Interviewer: How can a nanobody grip a surface where oily side chains lie among polar groups and exposed loop backbone? The target is a thioredoxin from Bacillaceae: MIEINSDNARFLFQKKDYHIVFVNSPFCGTCKVARRMLDYIEDTLEKEKFYELNATLAPDLMQEYKIQSVPCLIVFKDGEPVERMYTFHSVPYVLKEMGPYLI

The starting nanobody, numbered sequentially along its chain, is: QVQLVESGGGLVQPGGSLRLSCVASGFTFSSFPYLRVGWFRQAPGKEREGLSLINTNTGGTTSYSDSVKGRFTISRDNAKNTVYLQMNSLKPEDTAVYYCVALIQLPDGFFFYWGQGTQVTVSS

Here is the predicted structure of the unmutated complex.
Amino acid sequence: MIEINSDNARFLFQKKDYHIVFVNSPFCGTCKVARRMLDYIEDTLEKEKFYELNATLAPDLMQEYKIQSVPCLIVFKDGEPVERMYTFHSVPYVLKEMGPYLI
Amino acid sequence: QVQLVESGGGLVQPGGSLRLSCVASGFTFSSFPYLRVGWFRQAPGKEREGLSLINTNTGGTTSYSDSVKGRFTISRDNAKNTVYLQMNSLKPEDTAVYYCVALIQLPDGFFFYWGQGTQVTVSS
């Protein structure tokens, strides 16, 4: 995954392509499980597909984009959130839900 | 509905002490099996920094950052729904806004609640 922060996140989100952001925290136990699923997907695809944001260090972004909890996958296009996912049931589930944005 | 209100900040000389308090409302500490409360700070031009956390359940496990270990002590009073930070041997580098935080692990997500912050200034 490619790490981003409050300083560069808004610039990234304004780019034309889809940007899939994994929002997590080092204090979140369930985020570790979700991260392993996303790592497996990147290993299988043999490329980095996800950005990673530490929610604990970005309270302003959490409020601005109304990210309620972590873990969260959020998809940006043209500065706007176009998809959100809070549920990480399985790798097949994540691939099904995020498939349109992974290509 | 969930609120955290910090108090006890102010101006203090180097080597001095302060005690911060954080009163929680809209929930009780015993209502959540996996609740941690504690303190972060943010100095001008720096990232927000974690200082100390305490579990509010039985056992009361504490953790400290290396920058404050041995000088700061976290404690709680569940009856008052309050967490404390005792800050001793204060240095100018401790000048920051101090934030109370509640970290709540639920089956449907991990949630953060922040206080508004209290200013601590360590200066001659």
């Amino acid at each position: 995954m490619i790490e981003i922060n409050s300083d560069n996140a808004r610039f990234l989100f304004q780019k034309k392509d889809y940007h899939i952001v994994f929002v997590n925290s080092p204090f979140c136990g369930t985020c570790k499980v979700a991260r392993r699923m996303l790592d497996y997907i990147e290993d299988t695809l043999e490329k980095e597909k996800f950005y990673e944001l530490n929610a604990t260090l970005a309270p302003d972004l959490m409020q601005e984009y109304k990210i309620q909890s972590v873990p969260c996958l959020i998809v940006f296009k043209d500065g706007e959130p176009v998809e959100r996912m809070y549920t990480f049931h399985s790798v097949p589930y994540v691939l099904k839900e995020m498939g349109p944005y992974l290509i | 509905q969930v609120q955290l209100v910090e108090s006890g900040g102010g101006l203090v000389q180097p080597g001095g002490s302060l005690r911060l308090s954080c009163v929680a409302s809209g929930f009780t500490f015993s209502s959540f099996p996996y609740l941690r409360v504690g303190w972060f700070r943010q100095a001008p031009g720096k990232e927000r920094e974690g200082l100390s956390l305490i579990n509010t359940n039985t056992g009361g496990t504490t953790s400290y950052s290396d920058s404050v270990k041995g000088r700061f002590t976290i404690s709680r009073d569940n009856a008052k729904n309050t967490v404390y930070l005792q800050m001793n041997s204060l240095k100018p580098e401790d000048t920051a806004v101090y934030y109370c935080v509640a970290l709540i692990q639920l089956p449907d997500g991990f949630f953060f609640y922040w206080g508004q912050g209290t200013q601590v200034t360590v200066s001659s």

Designer: It has to cover nonpolar surface while making up for the hydrogen bonds lost when water leaves. All structures and binding effects here are computed, not measured, and may be mistaken. The starting design is our reference until another beats it.

Interviewer: What about R36T/F110R/F112S? In CDR1, R36 hydrogen-bonds to the backbone of target F27. In CDR3, F110 lies against target F27, C28 and V70, and F112 against target A55 and V70.

Designer: The calculation disfavors it and finds no reliable binding geometry. Losing two rings and a hydrogen-bond donor probably removes too much at once.

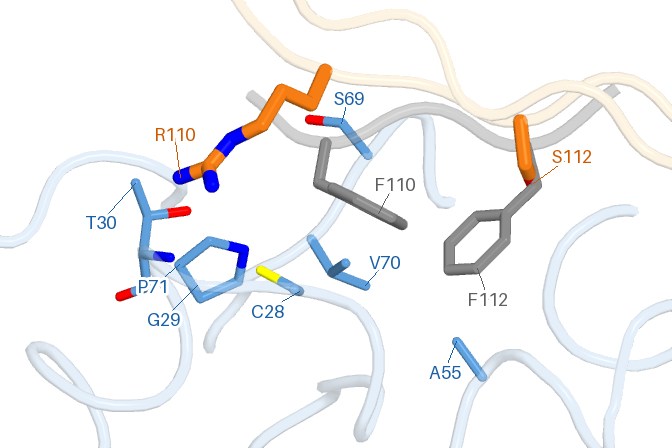
F110R/F112S overlaid on the reference pose near target C28, A55 and V70, with old side chains gray, new ones orange and target residues blue. The close-ups each come from a single predicted structure, whose polar contacts are dashed; the discussion ignores those that don't recur across predictions.

Interviewer: F110W/F111T/F112H changes those same rings, plus F111, which rests on target Q68 and S69.

Designer: This design is disfavored too. Its placement is uncertain, so contacts cannot tell us which substitution matters.

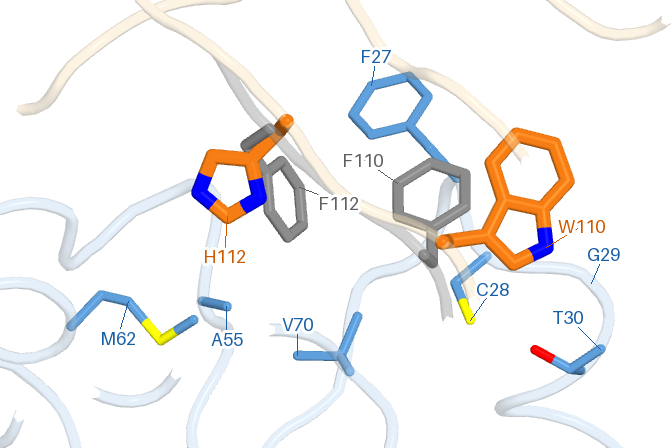
F110W/F112H overlaid on the reference pose near target F27, A55 and V70.

Interviewer: And L103W/F110W/F112W? That enlarges two of the rings and CDR3's L103, which touches target F27.

Designer: It ranks below the reference, without a dependable pose. Three tryptophans may crowd the site.

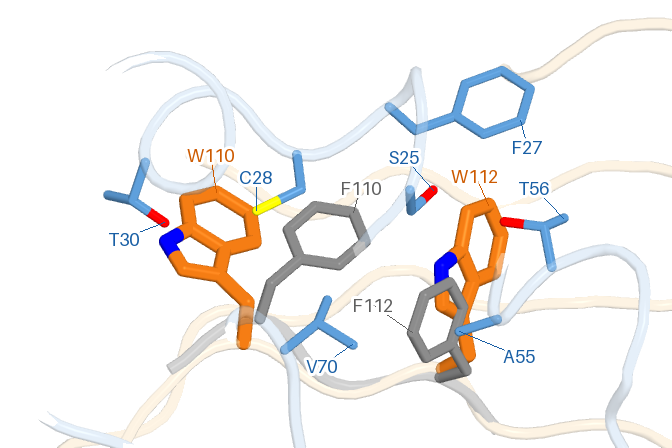
F110W/F112W overlaid on the reference pose near target F27, T56 and V70.

Interviewer: S31G/P33S/F110L alters two CDR1 residues with no steady target contact, and the ring beside target C28.

Designer: The calculation disfavors it and leaves the docking unresolved. Either the smaller side chain at 110 or a looser CDR1 could be responsible.

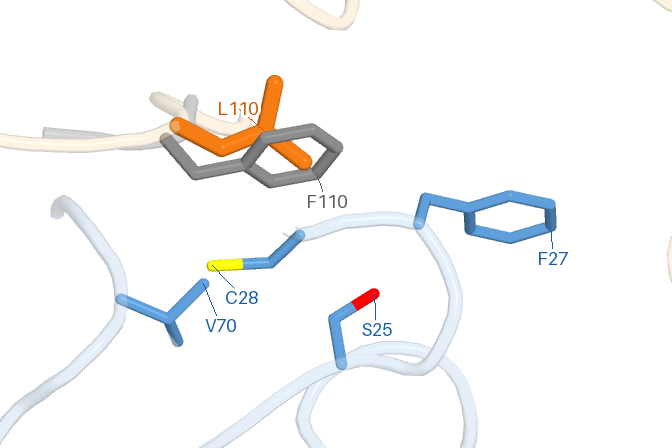
F110L beside target S25, F27, C28 and V70.

Interviewer: How does L103I/F112R fare, changing the leucine on target F27 and the ring on target A55 and V70?

Designer: It is disfavored, and no clear pose emerges. Arginine's charge may be costly in such nonpolar surroundings, though its effect isn't isolated.

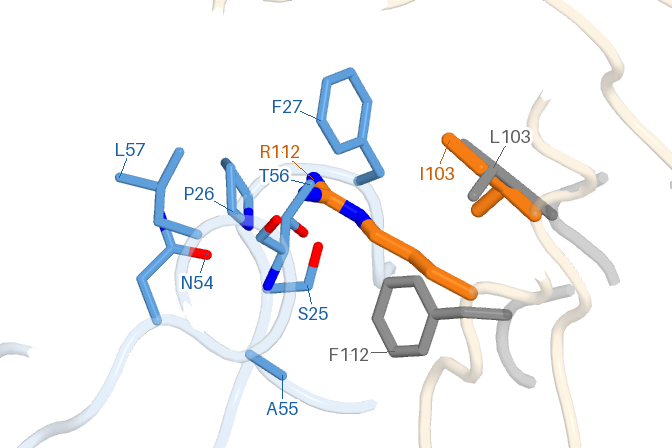
L103I/F112R overlaid on the reference pose near target F27, A55 and T56.

Interviewer: Take F110Q alone. Besides contacting target F27, C28 and V70, F110 makes a backbone-to-backbone hydrogen bond with V70.

Designer: The calculation favors it, and it becomes the reference. Q110 keeps that bond and the C28 contact, and adds hydrogen bonds to target S25 and the backbone of F27. Its amide probably satisfies polar groups that a ring can only cover. In the binder's framework, R48 and W114 now reach target P59, while F40 leaves target F27.

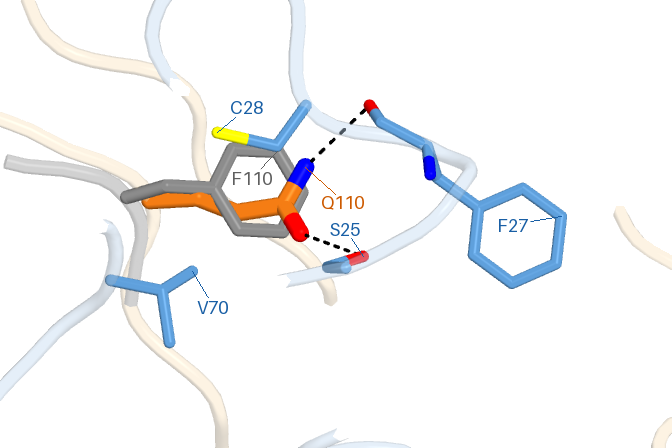
F110Q beside target S25, F27, C28 and V70.

Interviewer: F32Y/F111Y adds two hydroxyls. F32 in CDR1 has no steady target contact, and F111 now sits against target S69.

Designer: This is favored, and both substitutions carry forward. Y111 contacts target Q68 as well as S69, while Y32 still has no steady partner. Tyrosine may suit that polar stretch better, but neither change can take sole credit.

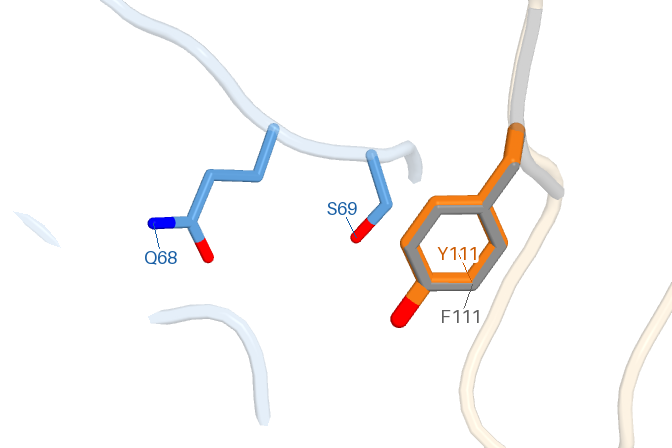
F111Y beside target Q68 and S69.

Interviewer: What of G109Q/Q110K/F112Y? G109 grazes target T30, V70 and P71, Q110 makes its hydrogen bonds, and F112 now contacts target S25, A55, T56, M62 and V70.

Designer: It is strongly disfavored, with no trustworthy pose. Lysine cannot both donate and accept hydrogen bonds as an amide does, which may contribute.

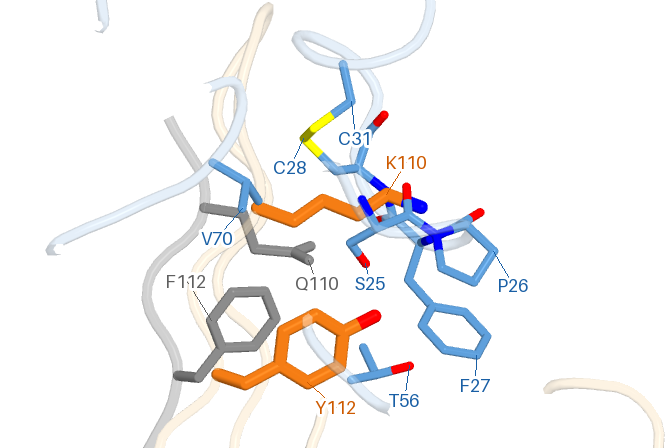
Q110K/F112Y overlaid on the reference pose near target S25, F27 and V70.

Interviewer: R36K/G60A/F112I replaces that same ring at 112. R36 by now only brushes target F27, and G60 in CDR2 has no steady contact.

Designer: The calculation favors this design, making it the reference. I112 only lightly touches target A55, T56 and V70, and neither K36 nor A60 holds a contact. However, binder T62 gains target F27, and Q110 now nestles against target V70. A smaller residue at 112 may let its neighbors settle closer, although the three substitutions aren't separated.

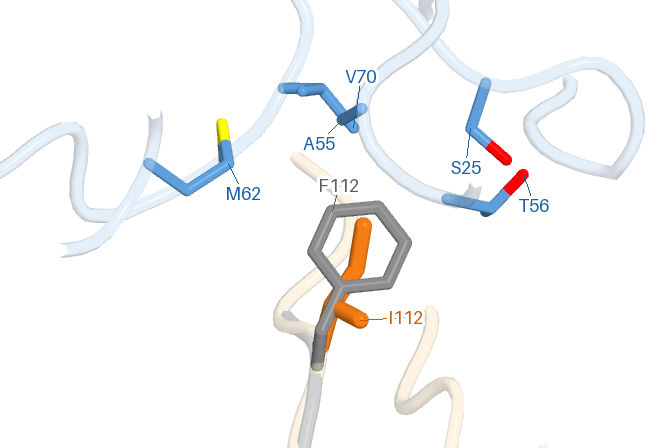
F112I beside target A55, T56, M62 and V70.

Interviewer: Consider G109D/Y111H, at the glycine skimming target T30, V70 and P71 and the tyrosine on target Q68 and S69.

Designer: It is disfavored. D109 gains a hydrogen bond to target S69, but H111 loses Q68, and the newly gained T62 and Q110 contacts disappear. The added bond apparently doesn't repay the lost packing.

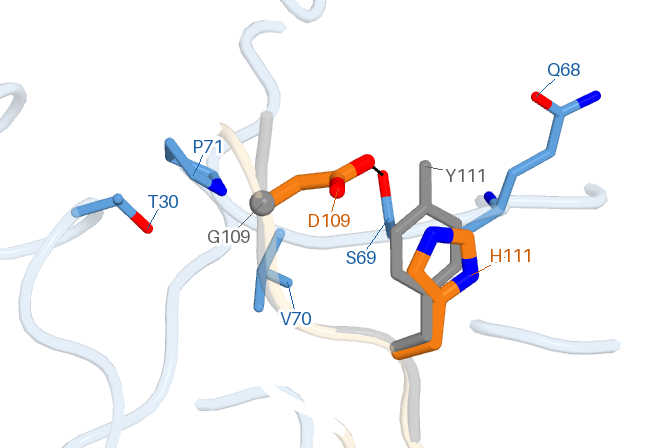
G109D/Y111H beside target Q68, S69 and V70.

Interviewer: And L103M/Q110L/I112F? L103 meets target F27, Q110 bonds to target S25 and F27, and I112 grazes target A55, T56 and V70.

Designer: The calculation strongly disfavors it. M103 still meets F27, and F112 packs more fully. L110 keeps the backbone bond to V70 but loses those to S25 and F27, suggesting that nonpolar contact is a poor replacement for them.

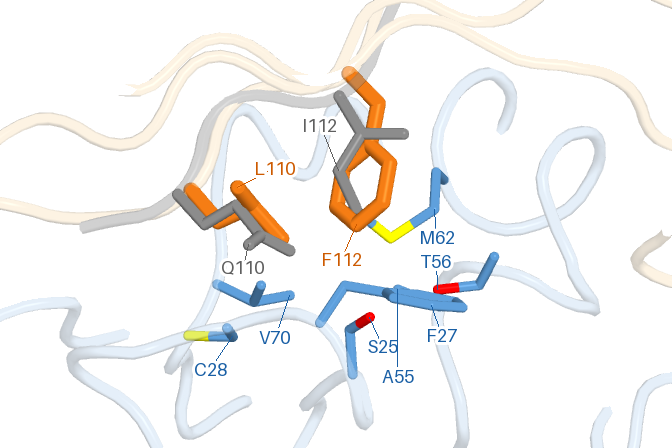
Q110L/I112F beside target S25, F27, A55 and V70.

Interviewer: L103Y/Q105I/Y111F changes the leucine on target F27, a CDR3 glutamine hydrogen-bonded to target T30, and the tyrosine on target Q68 and S69.

Designer: That is heavily disfavored and cannot be placed reliably. Isoleucine's side chain can't hydrogen-bond, and tyrosine may be too bulky at 103, but the cause remains open.

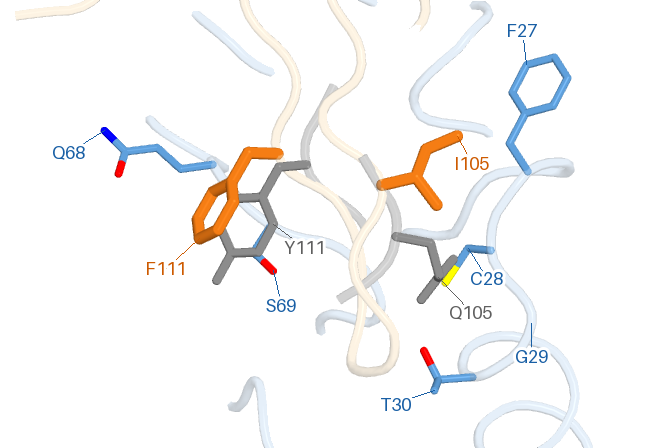
Q105I/Y111F beside target T30, Q68 and S69.

Interviewer: What does I112V do? It trims one carbon from a side chain in light contact with target A55, T56 and V70.

Designer: It is strongly disfavored. V112 has no steady target contact, so isoleucine's extra reach seems to matter more than its light touch suggests.

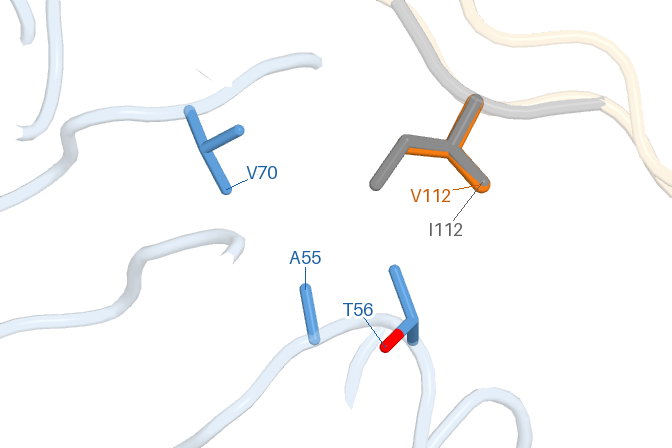
I112V beside target A55, T56 and V70.

Interviewer: How about Q105Y/G109A/Y111F? Q105 bonds to target T30, G109 grazes it, and Y111 covers target Q68 and S69.

Designer: It falls far below the reference. Y105 bonds to the backbone of target F27 instead, A109 makes only glancing contacts, and F111 keeps the tyrosine's partners. Binder F40 trades target L57 for F27, and T62 loses F27, so the interface may shift unfavorably.

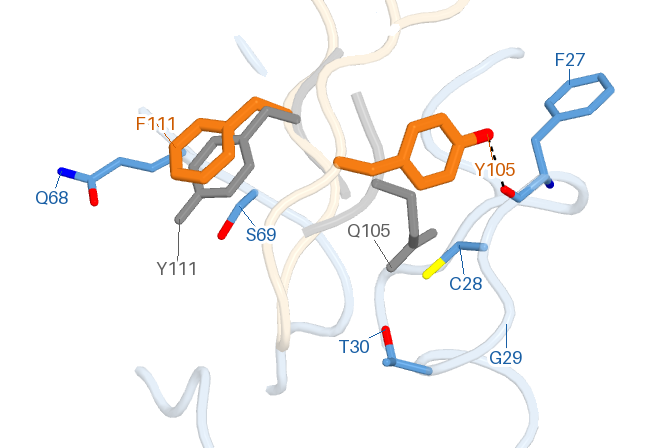
Q105Y/Y111F beside target F27, T30, Q68 and S69.

Interviewer: Q105L/Q110F replaces the glutamines bonded to target T30, S25 and F27.

Designer: The calculation disfavors it by a wide margin, with no settled pose. Losing both amides plausibly leaves the target loop's polar groups without partners.

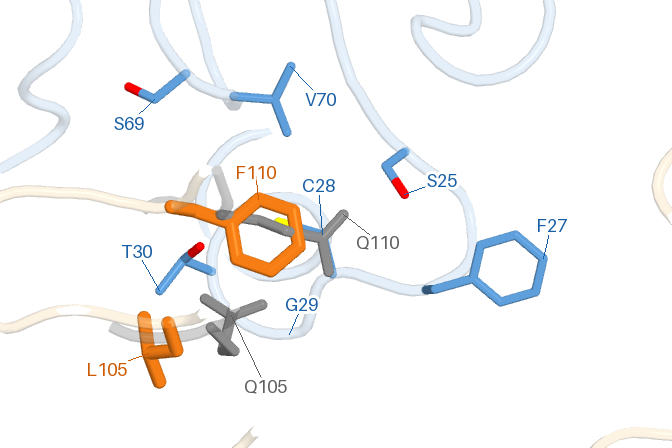
Q105L/Q110F overlaid on the reference pose near target S25, F27 and T30.

Interviewer: And L53F/P107A? L53 in CDR2 leans on target F27, and P107 in CDR3 skims target T30.

Designer: It is strongly disfavored. Both contacts persist and others appear, including binder K36 against target F27, so the contacts don't explain the result.

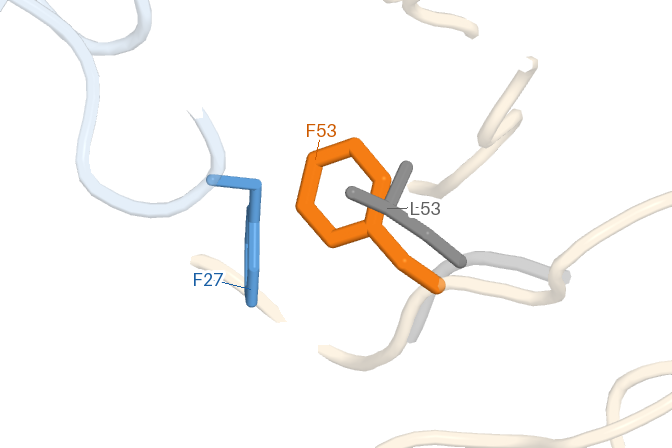
L53F beside target F27.

Interviewer: L53F/T62M/Y111V changes both CDR2 residues touching target F27, and the tyrosine on target Q68 and S69.

Designer: This too is heavily disfavored. F53 stays on F27, joined by binder F40 and Y64, but M62 loses it, and V111 scarcely reaches its partners. Those losses may contribute, as may F53, shared with the previous design.

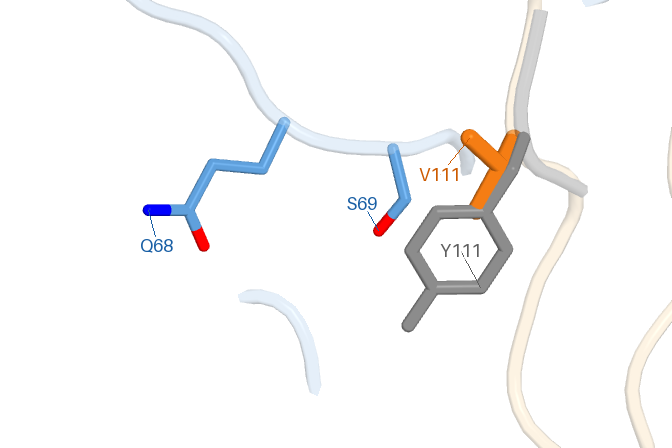
Y111V beside target Q68 and S69.

Interviewer: What about L53H alone, at that same contact with target F27?

Designer: The calculation strongly disfavors it. H53 still meets F27, and binder I112 and W114 gain packing on target V70 and M62, respectively. Contacts alone don't account for this, though leucine's shape and nonpolar character may fit better than a ring.

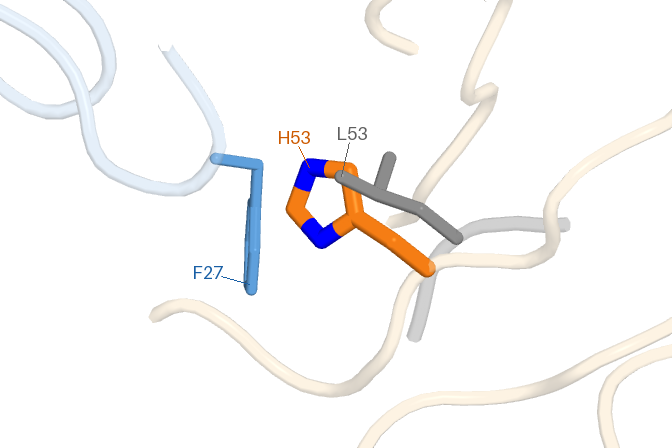
L53H beside target F27.

Interviewer: Which design comes out best overall?

Designer: The one carrying F32Y/R36K/G60A/F110Q/F111Y/F112I. It is strongly favored over the start, with a confidently modelled interface: QVQLVESGGGLVQPGGSLRLSCVASGFTFSSYPYLKVGWFRQAPGKEREGLSLINTNTGATTSYSDSVKGRFTISRDNAKNTVYLQMNSLKPEDTAVYYCVALIQLPDGQYIYWGQGTQVTVSS

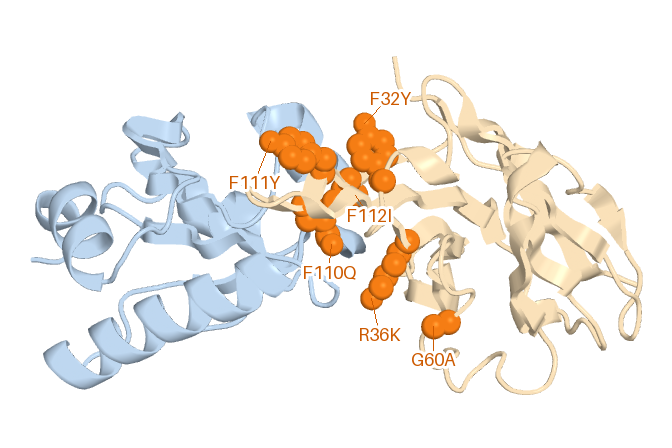
The final complex, with the target pale blue, the binder pale orange and side chains that differ from the start as orange spheres.

Interviewer: So what does this target want from a binder?

Designer: The predictions favor polar partners for its loop from S25 to T30. The clearest case is glutamine at binder 110, bonding to target S25 and the F27 backbone while its own backbone pairs with target V70. Binder Q105 bonds to target T30, though its contribution is never isolated.

Around those bonds, they favor well-sized packing: binder L53, T62 and L103 around target F27, Y111 on target Q68 and S69, and isoleucine over valine at 112. The binder's framework residues F40, R48 and W114 cover the target's helical T56, L57 and P59.

They argue against rings at binder 53, trimming I112, and combinations that replace either glutamine with a nonpolar residue. Extra contacts alone are no guide to stronger predicted binding.